The target is the putative serine/threonine-protein kinase RsbT from Brochothrix.

Target sequence: MHIKSKFEINSEWDIIEVRQEVRKVCKKIGFDYVTQAYIINFTSGICQNMYTVAQSGVFSIEGIIEEKRMGIKIIAVDQGPGIENMADFLSENIAVNQTDGIRLEMLSVRRWFDEFEIASTELGVDGVEVTVTKWLIKG

Starting nanobody binder, numbered sequentially: QLQLVESGGGLVQAGGSMRLSCAASRNFKFFIVGWHRQAPGKQRELVAKILGHGTNYADSVKGRFTISRDNTKNTVYLQMNSLKVEDTAVYYCAARDPFDKYYYWGQGTQVTVSS

Modelled complex:
Amino acid sequence: MHIKSKFEINSEWDIIEVRQEVRKVCKKIGFDYVTQAYIINFTSGICQNMYTVAQSGVFSIEGIIEEKRMGIKIIAVDQGPGIENMADFLSENIAVNQTDGIRLEMLSVRRWFDEFEIASTELGVDGVEVTVTKWLIKG
Amino acid sequence: QLQLVESGGGLVQAGGSMRLSCAASRNFKFFIVGWHRQAPGKQRELVAKILGHGTNYADSVKGRFTISRDNTKNTVYLQMNSLKVEDTAVYYCAARDPFDKYYYWGQGTQVTVSS
């Protein structure tokens, strides 16, 4: 059984509804209190980036409830400026510039989630797509 | 399963204006929707795209073209102003659900700009 919810993010007010849905899905999956808090904080941060940097975006959460696995999958997509050098952005070796805080936060997210993918299109007009997965039970 | 139908193309003099429409067979509110064009002998190129209220444009059309969306009509528009002969191409509407890596394409509409 899969529970999917999608939200258009255009303002701070949209995030309130998203946080409530993320909390509901996390509880249904059975994540503990600390894990729920982390996912909700991640949700707030990525959605805030959408409307402050990218003007608009789409946030989605999928609750995965299957016989041998349970977890969540989150996808966040915007049409803002892409990541100029993806290899450098994802590198754990070097981190000295004005964006270090945001980059370090994303590297922490990458380590915390069980699956992490970030992409920027190469076909002219940029956008950023982030996909994360967290498992409670993995078969 | 998603069908896209373009309309509004035709012949127009340089300096003129034209509006293209892309009507979808069902709600595509959360889709990334874009206009692409292909001139004779050239590769297809992205012209403009929209997701939510966020828009992006190719440099060659910035300031002249405007993409917009009316979700109540399941339609995305491309308003083309100050048209140039170089804008002559077949224009295609494309849409992608962020959860589905597959693009849905219309059949295209011809835009011809005469000097």

All structures and outcomes here are computed predictions, with no experimental confirmation.

## Candidate 1

Do F99D and K101R together improve predicted binding? No, they are roughly neutral. In CDR3, Phe99 rests against the target's Lys6, Ser60 and Ile75. Asp99 keeps Ile75 and forms salt bridges to target Lys4 and Lys6, perhaps offsetting the lost packing. Arg101 preserves the salt bridge to target Glu129. The starting design remains the current lead.

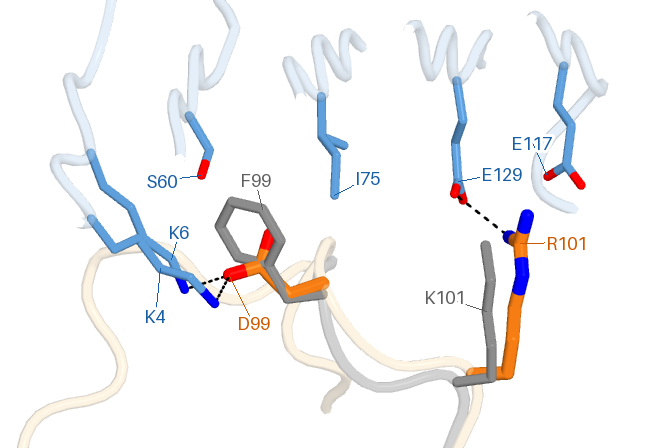
F99D and K101R near Lys4, Lys6, Ile75 and Glu129, with old side chains gray, new ones orange and target residues blue. Dashes in these pictures mark polar contacts in a single prediction; the description keeps to bonds found in a majority of the models.

## Candidate 2

Is a binder with H53Y and Y57F predicted to be stronger, weaker or unchanged? Essentially unchanged. In CDR2, Tyr53 keeps histidine's contact with target Asn10 and its backbone hydrogen bond to target Ser56. Either ring at position 57 only grazes target Val125.

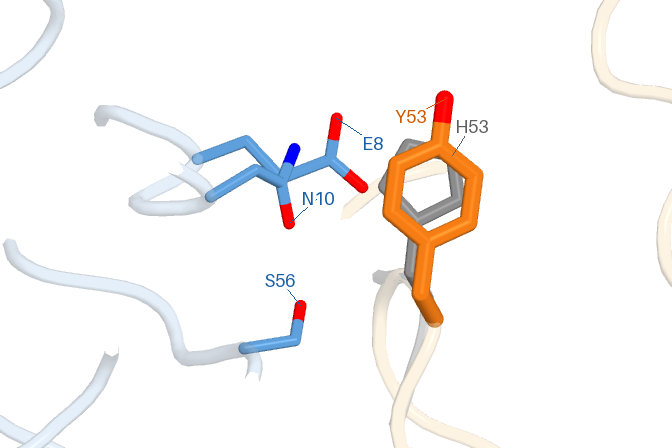
H53Y beside target Glu8, Asn10 and Ser56.

## Candidate 3

How does G54H change predicted binding? It erodes it. Gly54 of CDR2 lies at the edge of target Ser56 and Gln79. Histidine may be too bulky here, but the variant cannot be placed reliably enough to tell.

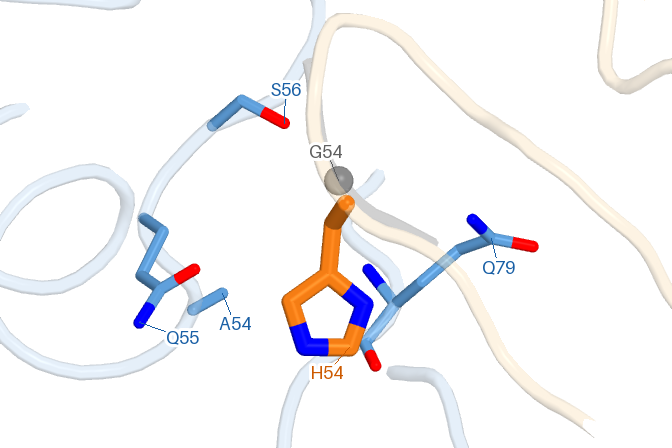
G54H beside target Ala54, Ser56 and Gln79.

## Candidate 4

Do I32F and K49L bring stronger predicted binding than the current lead's? No, it weakens greatly. Ile32 in CDR1 only brushes the target, whereas Lys49 in CDR2 hydrogen-bonds to target Gln79 and the Val125 backbone. Leucine's side chain cannot make those bonds, but the new arrangement is uncertain and either substitution could be responsible.

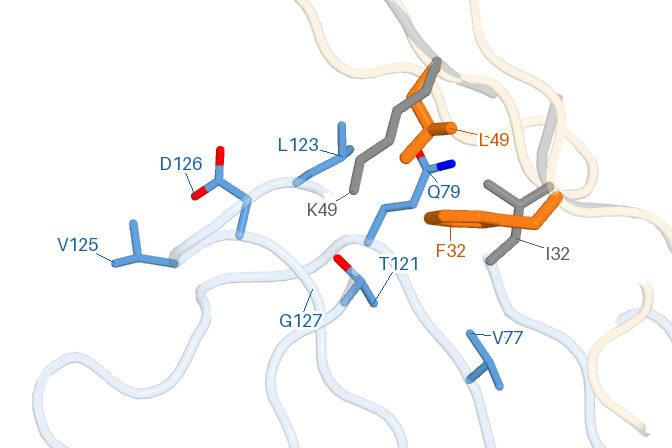
I32F and K49L near target Val77, Gln79 and Val125.

## Candidate 5

Say we put G54R and D97E into the binder. Is the prediction a gain, a loss or no real change? A large loss. Asp97 in CDR3 only skims target Lys6, and no dependable structure shows the new contacts. Arginine may crowd position 54, as suspected for histidine, though D97E could contribute.

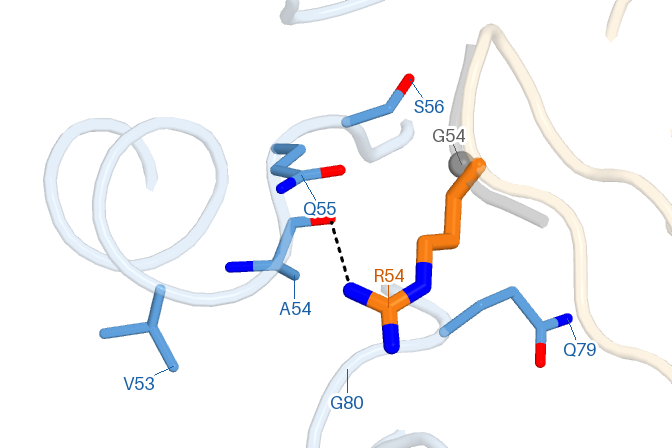
G54R beside target Ala54, Ser56 and Gln79.

## Candidate 6

Do K29L and G54I make the modelled association less stable? Yes, much less. Lys29 in CDR1 lightly touches target Glu8, and the variant's placement is unresolved. Bulk at binder position 54 is again plausible, but cannot be separated from K29L.

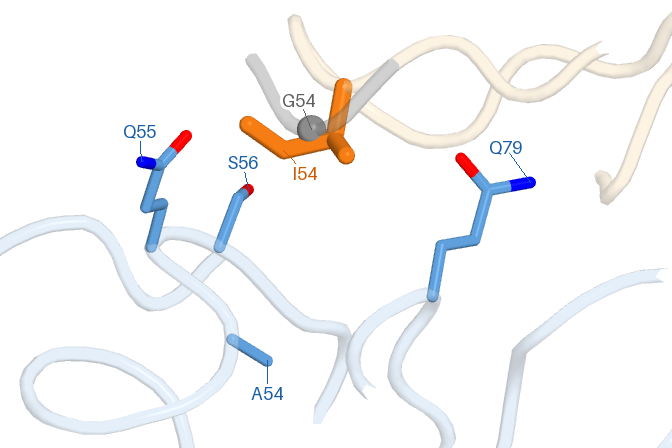
G54I beside target Ala54, Ser56 and Gln79.

## Candidate 7

Does G54S improve predicted binding? Yes. Where glycine makes little contact, serine hydrogen-bonds to the backbone of target Ala54 and engages target Gln79 through both backbone and side chain. A small hydroxyl seems to suit these polar loops. This becomes the current lead.

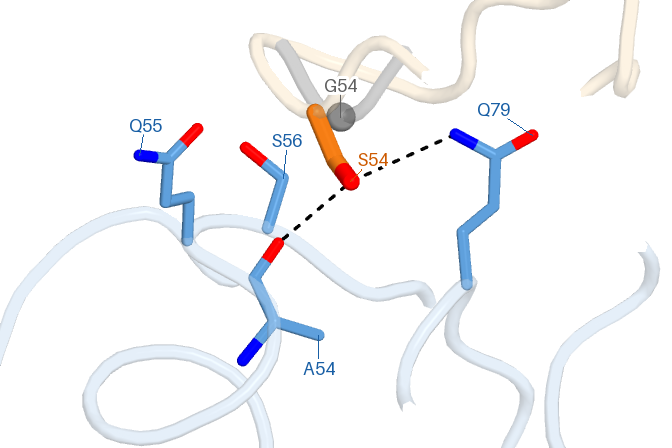
G54S beside target Ala54, Ser56 and Gln79.

## Candidate 8

Do Y102E and Y103T sort as stronger, weaker or unchanged in predicted binding? Stronger. Neither CDR3 position holds a steady target contact before or after, so contacts do not explain the gain. Both substitutions join G54S in the current lead.

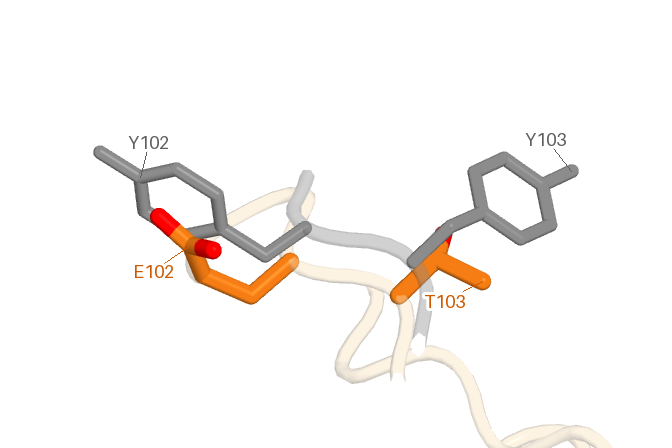
Y102E and Y103T, with no target residue close enough to draw.

## Candidate 9

What does L51W do to predicted binding? It erodes it severely. Leu51 in CDR2 nestles among target Val58, Val77, Asp78 and Gln79. Tryptophan probably overfills this site, although no trustworthy structure confirms that.

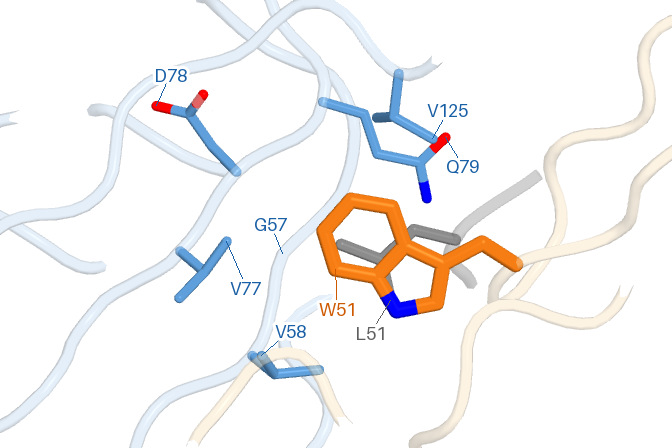
L51W among target Val58, Val77, Asp78 and Gln79.

## Candidate 10

Is K29Y expected to strengthen binding over the current lead? No, predicted binding weakens sharply. Tyr29 keeps lysine's packing against target Glu8 and adds a hydrogen bond. Other contacts also appear, but binder His53 leaves target Asn10 and Ser56 for Glu8, and binder Ser54 loses its bond to target Ala54. The disturbance to CDR2 may outweigh the additions.

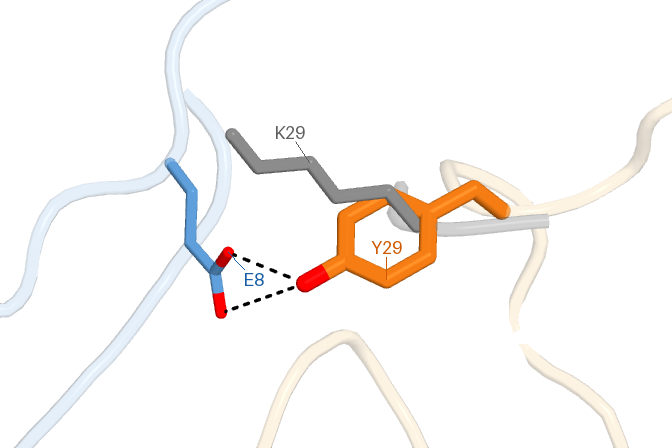
K29Y beside target Glu8.

## Candidate 11

Suppose the binder carries K29N and F99I. Gain, loss or no real change? A large predicted loss. Asn29 gives up target Glu8, which forms a salt bridge with binder Arg69. Ile99 reaches target Lys4 but loses Val58 and Phe59, both touched by Phe99 in the current lead. Either loss could matter.

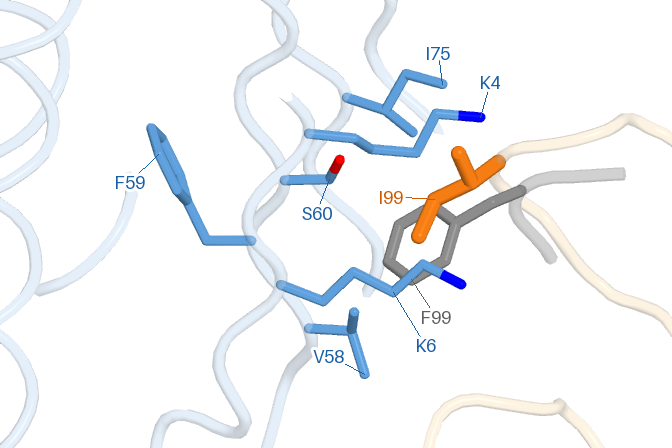
F99I near target Lys4, Lys6, Val58, Phe59 and Ile75.

## Candidate 12

Does K49T destabilize the modelled association? No, it becomes more stable. In the current lead, Lys49 merely leans on target Gln79. Threonine hydrogen-bonds to it and touches target Val125, while the binder's framework residues His36 and Leu46 gain target Leu123 and Val125, respectively. The shorter side chain may let that target loop settle closer. K49T is carried forward.

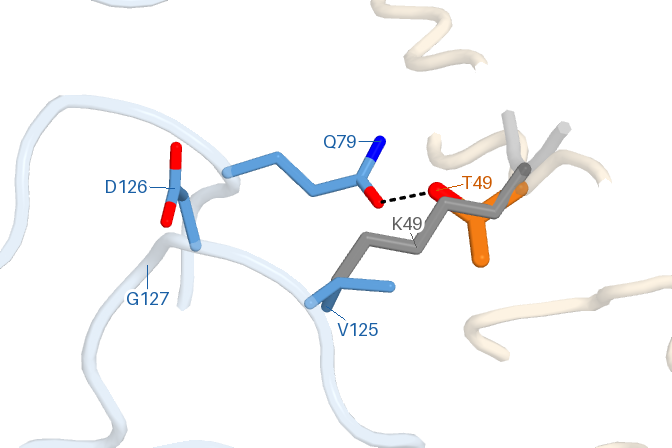
K49T beside target Gln79 and Val125.

## Candidate 13

Does I32T improve predicted binding? No, it is about neutral. Ile32 now lies against target Thr121 and Leu123, and threonine keeps only Leu123. Binder Phe99 also loses target Phe59, and binder Asp100 its salt bridge to Lys4. The contacts do not explain why this costs so little.

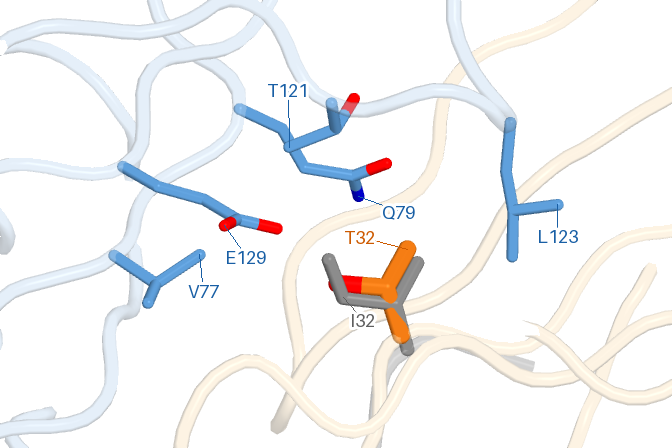
I32T near target Thr121 and Leu123.

## Candidate 14

Where does G52H fall: stronger, weaker or unchanged? Predicted binding is far weaker. Gly52 in CDR2 scarcely meets target Glu8 and Ser56. Histidine hydrogen-bonds to Glu8 and contacts target Val58, but neighbouring His53 loses target Asn10 and Ser56, suggesting that the added side chain displaces the loop.

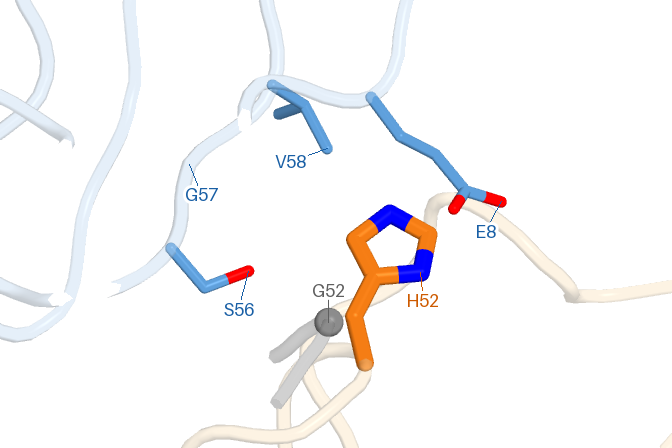
G52H near target Glu8, Ser56 and Val58.

## Candidate 15

How does G52M alter predicted binding? It greatly reduces it. Methionine adds packing against target Glu8 and Val58, and CDR2 gains hydrogen bonds. However, binder Lys29, Phe99 and Asp100 lose target Glu8, Phe59 and Lys4, respectively. With both replacements, bulk at position 52 appears to disturb contacts elsewhere.

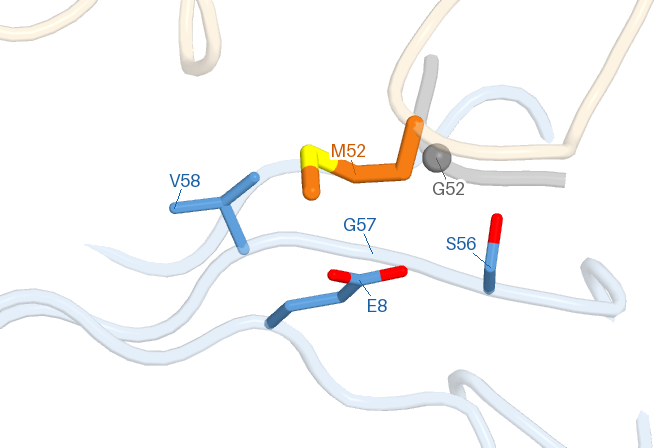
G52M near target Glu8, Ser56 and Val58.

## Candidate 16

Does D100E yield stronger predicted binding than the current lead's? Yes. Both acids form a salt bridge from CDR3 to target Lys4. Glutamate's extra reach may improve its geometry, though the contacts show no difference. D100E is carried forward.

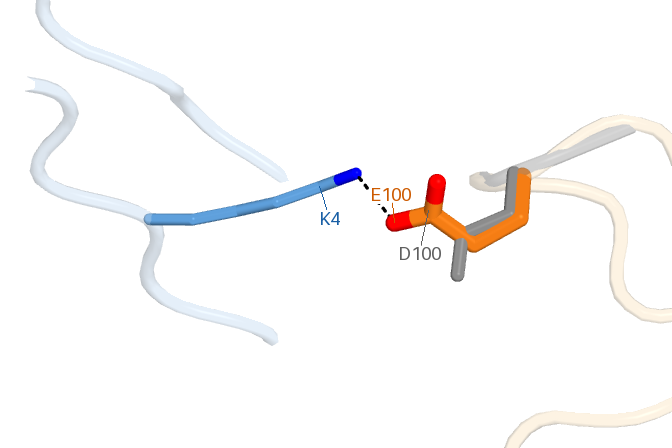
D100E beside target Lys4.

## Candidate 17

Say we introduce I32L. Does predicted binding rise, fall or hold? It roughly holds. Leucine keeps target Thr121 and Leu123, as suits a similar hydrophobic side chain. Binder Ser54 and Ala94 gain packing, while Lys29 loses target Glu8. The current lead keeps Ile32.

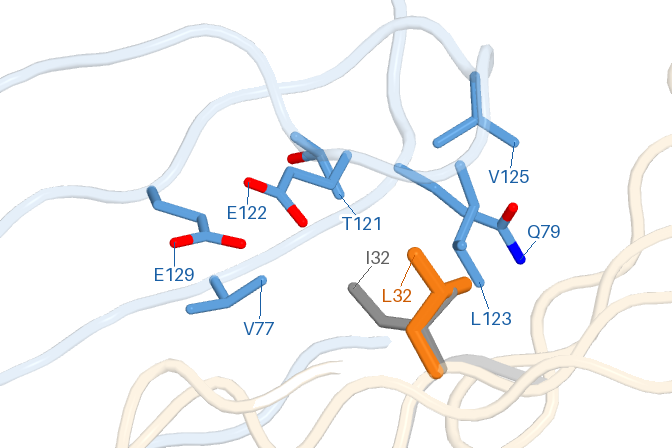
I32L near target Thr121 and Leu123.

## Candidate 18

Does S54D make the modelled association less stable? Yes, far less. Aspartate touches target Ser56 and retains the backbone bond to Gln79, but loses serine's side-chain bonds to target Ala54 and Gln79. A likely reason is that its larger, charged side chain cannot donate a hydrogen bond.

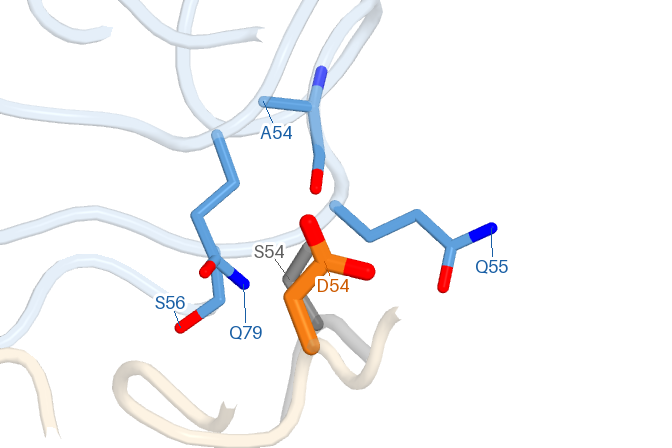
S54D beside target Ala54, Ser56 and Gln79.

## What the predictions favor

The best design is candidate 16, which carries K49T, G54S, D100E, Y102E and Y103T and is predicted to bind far better than the start.

Final sequence: QLQLVESGGGLVQAGGSMRLSCAASRNFKFFIVGWHRQAPGKQRELVATILGHSTNYADSVKGRFTISRDNTKNTVYLQMNSLKVEDTAVYYCAARDPFEKETYWGQGTQVTVSS

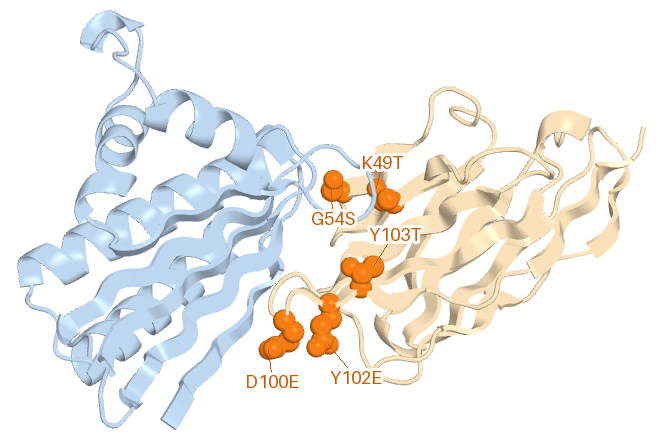
The final complex, with the target pale blue, the binder pale orange and side chains that differ from the start as orange spheres.

The predictions favor hydrophobic side chains across the target's strands: binder Phe30, Leu51, Pro98 and Phe99 cover the patch around target Val58, Ile75 and Val77. Position 99 also tolerates aspartate, at least alongside K101R. Complementary charges border this patch, with binder Glu100 meeting target Lys4, and binder Arg96 and Lys101 meeting target Glu129. Binder Glu102 and Thr103 are favored as a pair, and in the final model Thr103 hydrogen-bonds to target Glu122.

Around target Gln79, the preference is for small hydroxyl side chains, the binder's Thr49 and Ser54. The target loop bearing Leu123 and Val125 rests on binder Ile32, His36 and Leu46, and position 32 accepts leucine or threonine too.

The predictions disfavor bulk at binder positions 52 and 54, aspartate at 54, tryptophan at 51 and tyrosine at 29. They favor keeping the existing contacts intact over adding a local one that unsettles the rest.